The target was flavin reductase from Micromonospora.

Target sequence: MRRPHLPLRPLWICAACARPWPCGEARVDLVRRYADDPAGLAGHLAGLLREATTDLDWICPEPPDPATIRRRFLGWSERMRHG

Starting nanobody, numbered sequentially along the chain: EVQLVESGGGLVQPGGSLRLSCAASGRTSSILFMAWYRQAPGKGRELVAGILRKRVIEYADSVKGRFTISRDNAKNTLYLQMNSLRPEDTAVYYCVAVAPYRDPDTGRDWDLISYWGQGTLVTVSS

Co-folded model of the target and the binder:
């Protein structure tokens, strides 16, 4: 089963829409996949955040802002756990 | 800002070839990544090929061995050479450029932003 909204490494943009991954469609897919495991989703995203931080630091002229990258990967999912 | 203009689309028979071009203008020195995306009728968009600075980093499996992406830095132009074309390659092809964006108020909140061309239609049909 292919997911058209997958990350393109090392840029971590969406291979379907070119927005920063996880894009809106990728987030919907992740929530659906982890519907019964929100803690598992959080752990998965934390792991991806670490990989993305390393990749983006390698390819970009300046290191990405850590708080911004953290919000992109984790900020949206925290609302799911508390809401 | 960055502006992208595609050209080279058209009607071609199966087995034929086309070369797409994308002229980039504006603040082109900030561009990290350029790519071709395509959207077939009734389908979602998909990445076809991408080049990070001067290194090709991706080809879709369906186009490997038939398509070649390249970039002319002197002309700020991205190319897609499409050989052995098939009916399933029929799509609107979009040029995409990705560059860093930084919040002008703080100088922080760094992330990437993508710019899209308007697309060029490729039709592969008998």
């Amino acid at each position: 089963m292919r997911r058209p909204h997958l990350p393109l490494r090392p840029l971590w943009i969406c291979a379907a829409c070119a927005r920063p991954w996880p894009c809106g469609e990728a987030r919907v897919d992740l929530v659906r996949r982890y519907a019964d495991d929100p803690a598992g989703l959080a752990g998965h995203l934390a792991g991806l955040l670490r990989e993305a931080t390393t990749d983006l630091d390698w390819i970009c002229p300046e290191p990405p802002d850590p708080a911004t990258i953290r919000r992109r990967f984790l900020g949206w999912s925290e609302r799911m756990r508390h809401g | 800002e960055v502006q992208l203009v595609e050209s080279g689309g058209g009607l071609v028979q199966p087995g034929g070839s086309l070369r797409l071009s994308c002229a980039a203008s504006g603040r082109t020195s900030s561009i990290l990544f350029m790519a071709w995306y395509r959207q077939a009728p009734g389908k979602g968009r998909e990445l076809v090929a991408g080049i990070l600075r001067k290194r090709v980093i991706e080809y879709a499996d369906s186009v490997k061995g038939r398509f070649t992406i390249s970039r002319d830095n002197a002309k700020n132009t991205l190319y897609l050479q499409m050989n052995s074309l098939r009916p399933e390659d029929t799509a609107v092809y979009y040029c995409v450029a990705v560059a860093p964006y930084r919040d002008p108020d703080t100088g922080r909140d760094w992330d990437l932003i993508s710019y899209w061309g308007q697309g060029t239609l490729v039709t592969v049909s008998s």

All structures and outcomes were computed predictions, and none was confirmed by experiment.

## Variant 1: Leu32Ile/Arg102Lys

In the starting binder, Leu32 of CDR1 lay against target Pro61, and Arg102 of CDR3 formed a salt bridge with target Glu62. Leu32Ile/Arg102Lys left predicted affinity essentially unchanged, so the starting design remained the template. Ile32 met target Leu11 instead, while Lys102 found no stable partner, suggesting that neither original contact was indispensable.

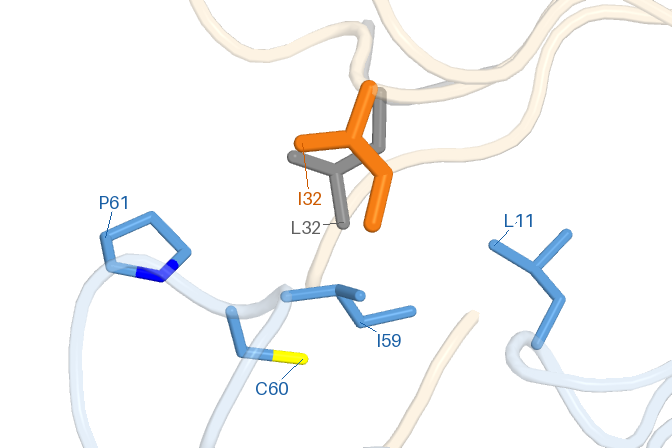
Leu32Ile near target Leu11, Ile59, Cys60 and Pro61, with the old side chain gray, the new one orange and target residues blue. These views use one predicted model apiece and draw its polar contacts as dashes; the description keeps to bonds found in a majority of the models.

## Variant 2: Phe33Arg

Phe33Arg replaced a CDR1 ring that rested on target Leu8, Leu11 and Ile13. Predicted affinity fell sharply. Arg33 no longer reached Leu8, and the binder's framework Tyr37 lost its hold on target Cys14, Ala15 and Ala16. A charged group was probably a poor match for this aliphatic patch.

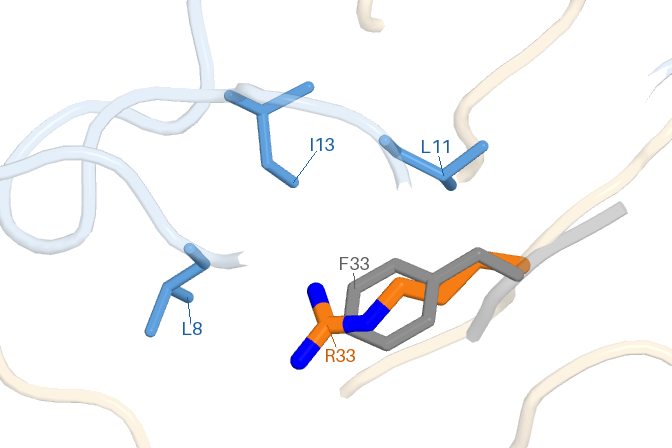
Phe33Arg beside target Leu8, Leu11 and Ile13.

## Variant 3: Trp110Tyr

Trp110 in CDR3 contacted target Cys60 and Pro64. Trp110Tyr ranked higher and became the template. The tyrosine lay against target Thr68 and made a backbone-to-backbone hydrogen bond with Asp65, while binder Asp111 and Leu112 reached target Ile69 and Leu56, respectively. Removing the bulky indole may have let this stretch of the loop settle more closely.

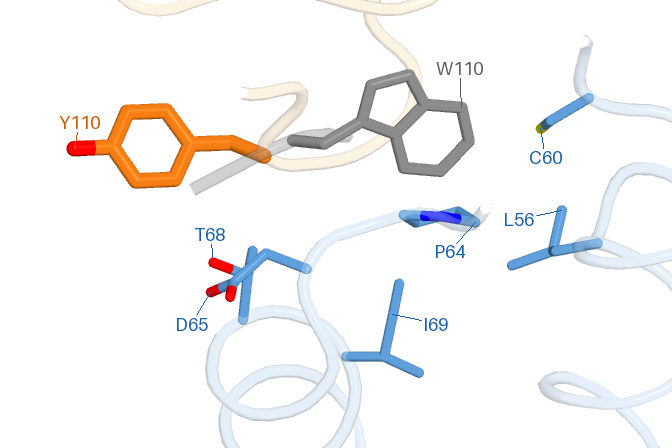
Trp110Tyr with target Cys60, Pro64, Asp65 and Thr68.

## Variant 4: Phe33Met/Arg53Leu/Pro100Ile

These substitutions altered the binder's Phe33 on the aliphatic patch, CDR2 Arg53, which hydrogen-bonded to the backbone of target Ile59, and CDR3 Pro100, which grazed target Pro61. The variant was far inferior by the score. Met33 lost target Leu8 and Leu53 disengaged, although Ile100 gained target Cys60. Losing either the ring or the hydrogen bond could have been costly, but their effects were not separated.

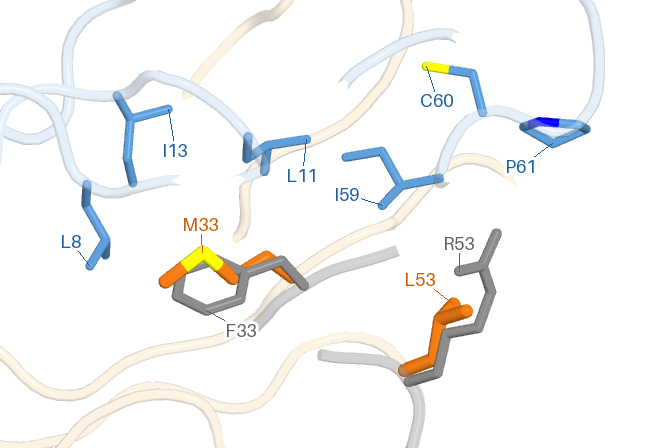
Phe33Met and Arg53Leu with target Leu8, Leu11, Ile13 and Ile59.

## Variant 5: Tyr110Trp/Ser114Gly

Binder Tyr110, beside target Asp65 and Thr68, reverted to tryptophan, and CDR3 Ser114, hydrogen-bonded to the backbone of target Ala18, became glycine. Predicted affinity was much lower. Trp110 returned to target Cys60 and Pro64 and bonded to the Pro63 backbone instead of Asp65, while Gly114 made no lasting contact. The reversal presumably undid the earlier gain, and glycine may have added to the loss.

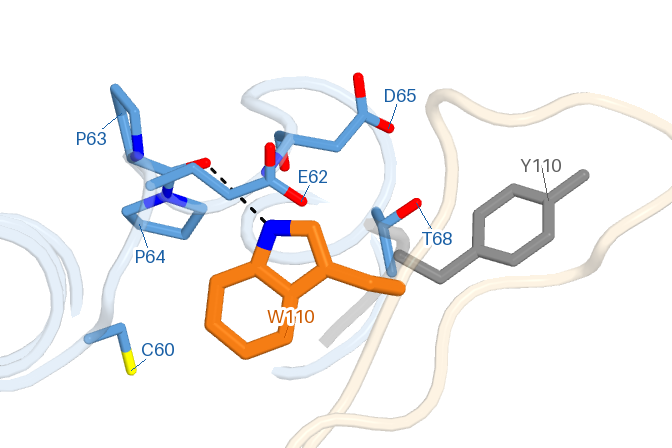
Tyr110Trp among target Cys60, Pro63, Pro64, Asp65 and Thr68.

## Variant 6: Asp109His/Ser114Glu

In CDR3, Asp109 sat near the like charge of target Glu62, and Ser114 bonded to target Ala18. With Asp109His/Ser114Glu, predicted affinity rose, and both substitutions entered the template. His109 fitted against target Cys60 and Pro64 and hydrogen-bonded to the backbones of Glu62 and Asp65. Glu114 formed a salt bridge with target Arg19, as did framework Glu46 with target Arg3. Better charge complementarity at either substituted site could explain the gain.

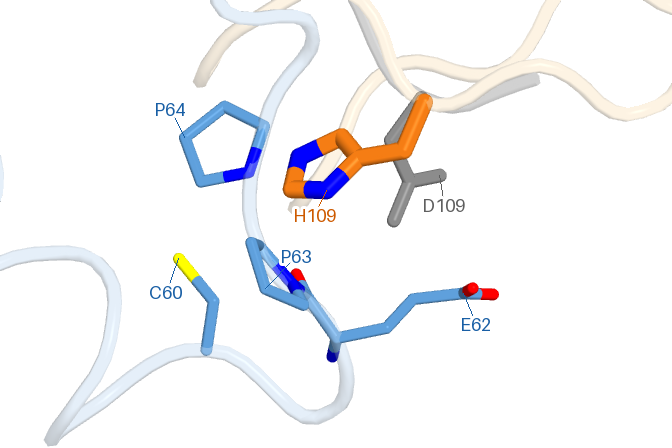
Asp109His beside target Cys60, Glu62, Pro63 and Pro64.

## Variant 7: Glu58Arg/Arg102Lys/Tyr110Phe

Glu58 of CDR2 touched target Leu8, while binder Arg102 paired with target Glu62 and Tyr110 bonded to target Asp65. The triple substitution ranked about level with the template and was not retained. Arg58 and Lys102 preserved their predecessors' partners, whereas Phe110 only skimmed the surface. Neither the acid at 58 nor the tyrosine hydroxyl appeared essential.

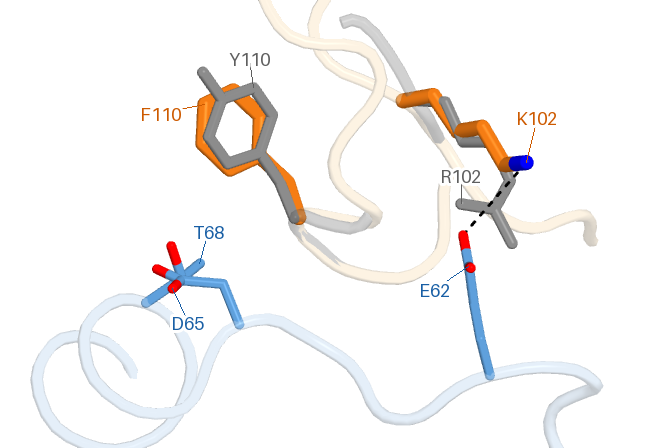
Tyr110Phe and Arg102Lys with target Glu62, Asp65 and Thr68.

## Variant 8: Arg102Tyr/Tyr110Trp/Glu114Asn

This variant replaced binder Arg102 and Glu114, salt-bridged to target Glu62 and Arg19, together with Tyr110 at target Asp65. It ranked far lower. Both bridges vanished, leaving Tyr102 against Glu62 and Asn114 bonded to the backbone of target Ala18. Trp110 exchanged Asp65 for target Leu56, Cys60 and Pro64. Lost charge pairing and renewed bulk were both plausible causes.

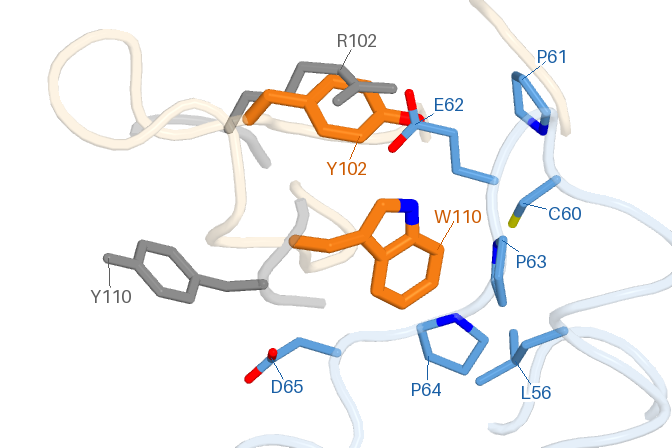
Tyr110Trp and Arg102Tyr near target Leu56, Cys60, Glu62, Pro64 and Asp65.

## Variant 9: Asp111Glu/Glu114Asp

CDR3 Asp111 touched target Ile69 and paired with Arg72, while binder Glu114 paired with target Arg19. Asp111Glu/Glu114Asp lengthened one acid and shortened the other. Predicted affinity fell steeply. Glu111 lay on target Thr68 and Asp114 on target Ala18, and neither formed a salt bridge. Since charge was conserved, the placement of the carboxylates probably mattered.

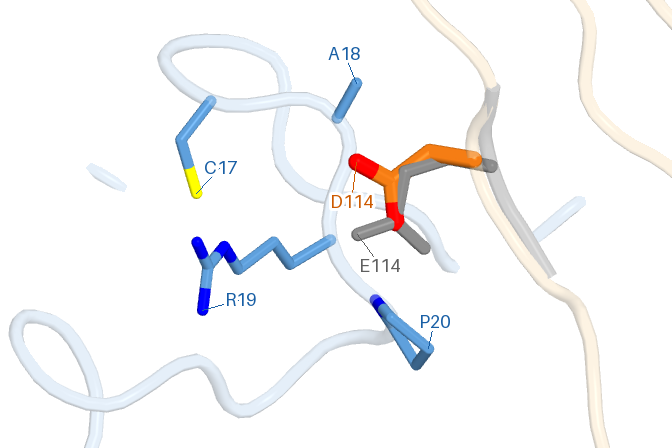
Glu114Asp beside target Cys17, Ala18, Arg19 and Pro20.

## Variant 10: Leu112Phe/Glu114Ala

Leu112Phe/Glu114Ala enlarged a CDR3 residue loosely bordered by target Leu11, Pro20, Leu56 and Cys60, and removed the acid facing target Arg19. By the score, the result was markedly inferior. Phe112 made firmer contact with Leu11, Leu56 and Cys60, but the Arg19 bridge disappeared, as did the bonds from binder Arg108 and Tyr110 to target Asp65. The ring may have displaced its neighbors, compounding the loss of the acid.

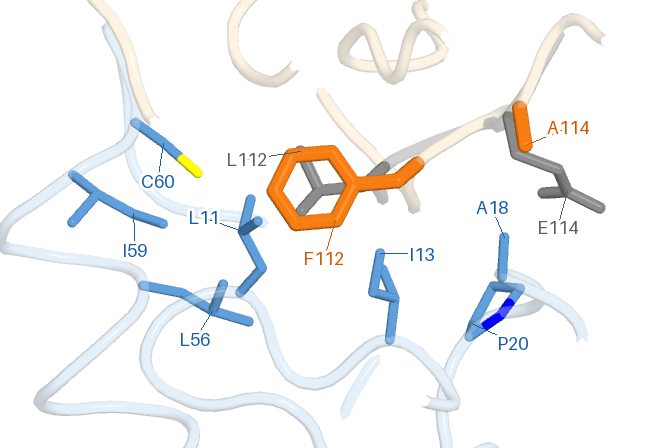
Leu112Phe and Glu114Ala with target Leu11, Ala18, Leu56 and Cys60.

## Variant 11: Arg108His/Asp111Tyr

Arg108 and Asp111 of CDR3 formed salt bridges with target Asp65 and Arg72, respectively. Arg108His/Asp111Tyr ranked lower. Both new residues made only glancing contact, and binder His109 lost interactions with target Cys60, Glu62 and Pro64. One or both bridges may have helped hold the loop in position.

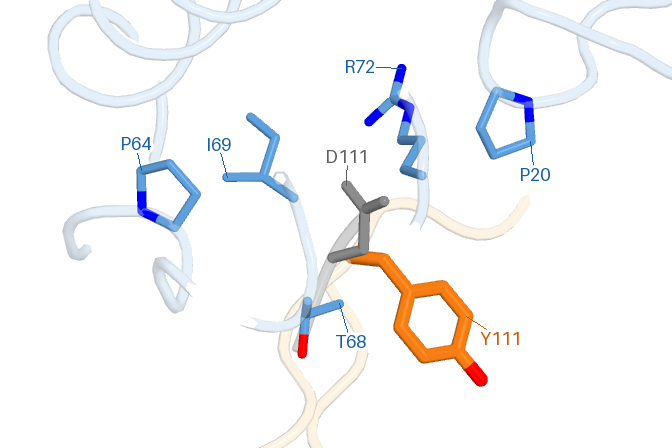
Asp111Tyr near target Thr68, Ile69 and Arg72.

## Variant 12: Val98Lys

Val98Lys put a long, charged side chain where a CDR3 valine had rested on target Ile13. Predicted affinity was far lower. The complex could not be modelled with confidence, so no new contacts could be assigned. The cost of burying a charge against a nonpolar surface was a possible cause.

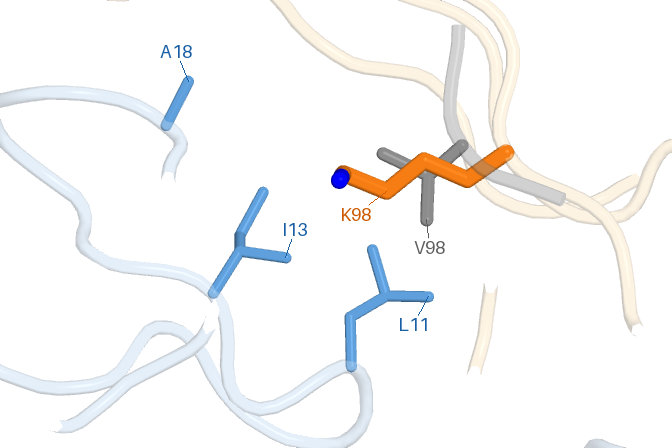
Val98Lys with target Leu11, Ile13 and Ala18.

## Variant 13: Glu114Gln

Glu114Gln neutralized the binder's partner for target Arg19 while preserving its length. The variant was inferior by the score. Gln114 still lay along Arg19 and hydrogen-bonded to the backbone of target Ala18, but the salt bridge was gone, as was that between framework Glu46 and target Arg3. This isolated change suggested that the charge itself contributed.

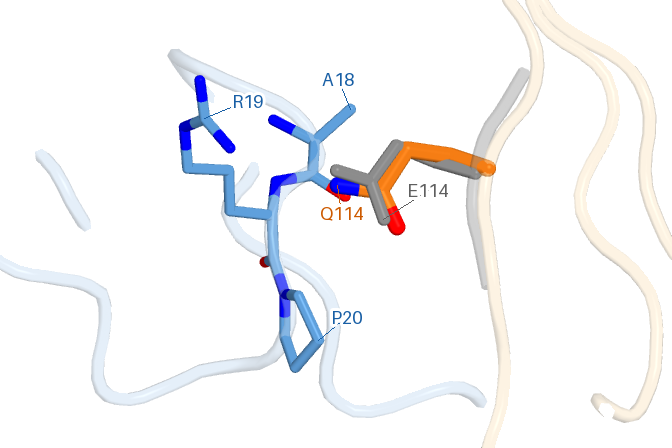
Glu114Gln beside target Ala18, Arg19 and Pro20.

## Variant 14: Asp111Glu

Asp111Glu, now alone, added a methylene to the binder acid that met target Ile69 and Arg72. Predicted affinity fell. Glu111 lost both partners and merely brushed target Thr68, and binder His109 lost its hydrogen bonds to target Glu62 and Asp65. The site seemed to require the shorter acid. The larger fall in variant 9 implied that Glu114Asp had carried a cost of its own.

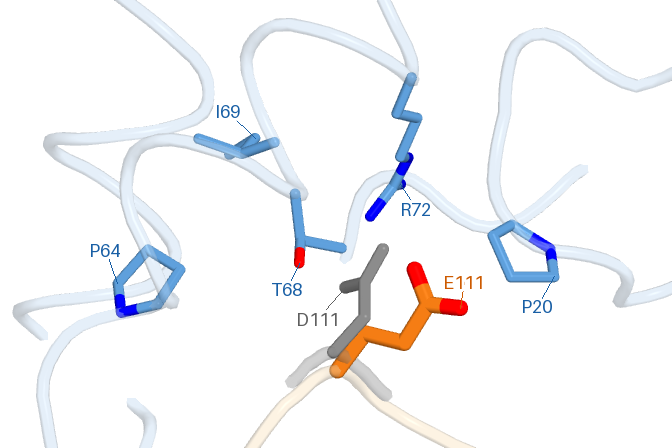
Asp111Glu with target Pro64, Thr68, Ile69 and Arg72.

## Variant 15: Leu112Ile

Leu112Ile moved the branch point of a binder side chain in light contact with target Leu11, Pro20, Leu56 and Cys60. The ranking was practically unchanged, and the template kept leucine. Ile112 settled against Leu56, suggesting that the site tolerated a different aliphatic shape of the same size.

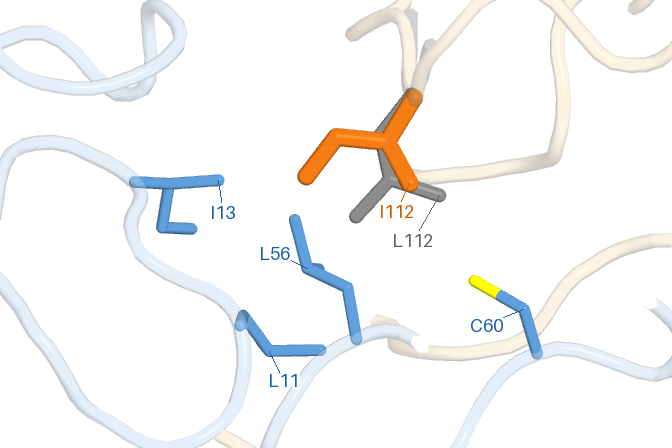
Leu112Ile among target Leu11, Ile13, Leu56 and Cys60.

## Variant 16: Arg53Met/Pro100Ile/Asp111Gln

Before these substitutions, binder Arg53 bonded to the backbone of target Ile59, Pro100 grazed target Pro61, and Asp111 paired with target Arg72. The variant ranked much lower. Neither Met53 nor Gln111 held a steady contact, and binder His109 loosened again. Ile100 reached target Cys60, as in variant 4, but apparently could not offset the lost polar interactions.

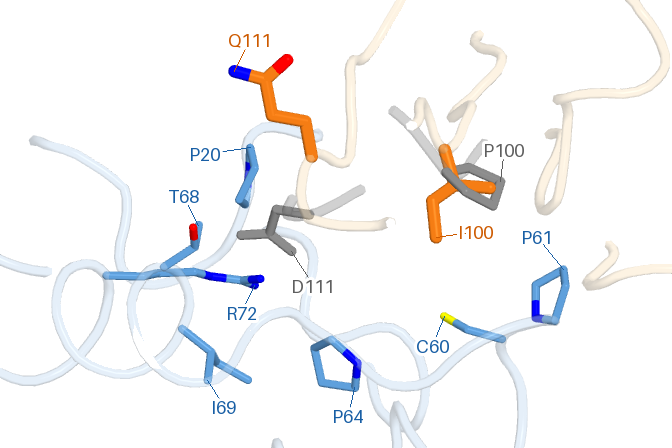
Asp111Gln and Pro100Ile with target Cys60, Pro61, Ile69 and Arg72.

## Variant 17: Glu58Ala/Val98Ile/Tyr110Leu

Binder Glu58, Val98 and Tyr110 contacted target Leu8, Ile13 and Asp65, respectively. Glu58Ala/Val98Ile/Tyr110Leu was superior by the score and became the template. Ile98 spanned target Leu11 as well as Ile13, Leu110 kept the backbone bond to Asp65, and Ala58 largely withdrew from Leu8. Framework Gly42 and Gly44 gained backbone bonds to target Met1, although binder Lys43 approached the like charge of target Arg3. Fuller coverage of the aliphatic patch may have helped, but no substitution was tested alone.

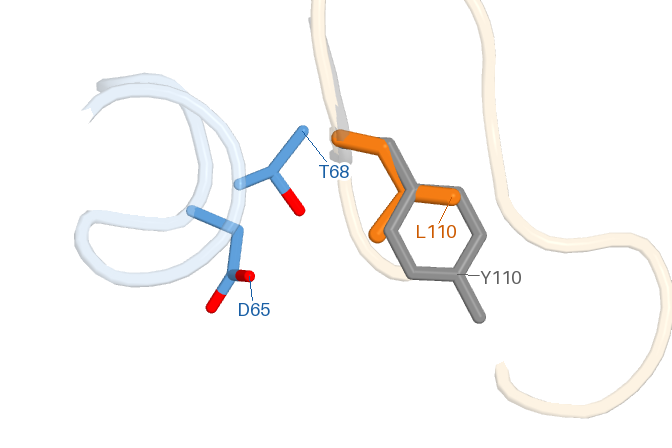
Tyr110Leu beside target Asp65 and Thr68.

## Variant 18: Leu110Asp

Leu110Asp introduced an acid where the binder's leucine had lain against target Asp65 and bonded to its backbone. Predicted affinity was lower. Asp110 hydrogen-bonded to target Thr68, but lost the backbone bond and sat near the negative charge of Asp65. Repulsion probably outweighed the new interaction.

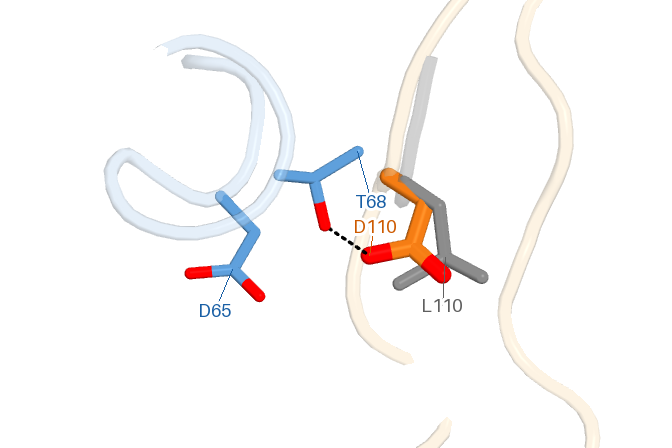
Leu110Asp beside target Asp65 and Thr68.

## The resulting design

Variant 17 was the best overall and ranked far higher than the starting nanobody, from which it differed by Glu58Ala/Val98Ile/Asp109His/Trp110Leu/Ser114Glu.

Final sequence: EVQLVESGGGLVQPGGSLRLSCAASGRTSSILFMAWYRQAPGKGRELVAGILRKRVIAYADSVKGRFTISRDNAKNTLYLQMNSLRPEDTAVYYCVAIAPYRDPDTGRHLDLIEYWGQGTLVTVSS

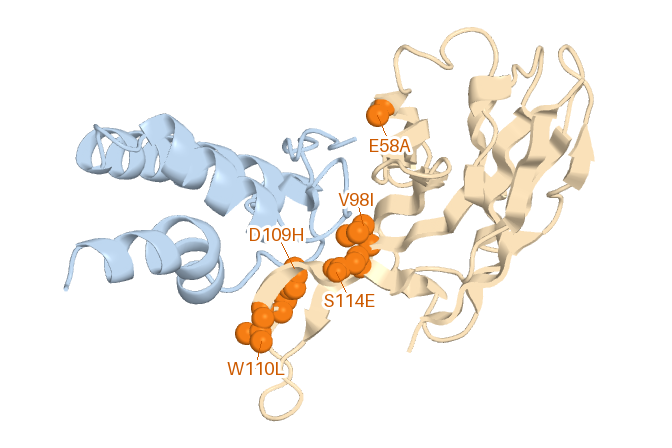
The final complex, with the target pale blue, the binder pale orange and side chains that differ from the start as orange spheres.

The predictions favored a nonpolar cover for target Leu8, Leu11 and Ile13, with phenylalanine at binder position 33 and a branched aliphatic residue at 98. Framework Tyr37, Leu47 and Trp116 lined the adjacent target segment from Cys14 to Ala18, although they were never varied.

Elsewhere in CDR3, they favored precisely placed polar groups: aspartate at 111 for target Arg72, and glutamate at 114 beside target Arg19, though the latter salt bridge was absent from the final model. Histidine at 109 and a neutral residue smaller than tryptophan at 110 suited the target backbone from Glu62 to Asp65, and leucine or isoleucine served at 112. Keeping binder Arg53, Arg108 and a basic residue at 102 was supported only by combined substitutions.

The changes to avoid, by these predictions, were positive charge at 33 or 98, an acid or tryptophan at 110, and altered length or charge at 111 or 114. Added hydrophobic contact did not rescue variants that gave up these acids.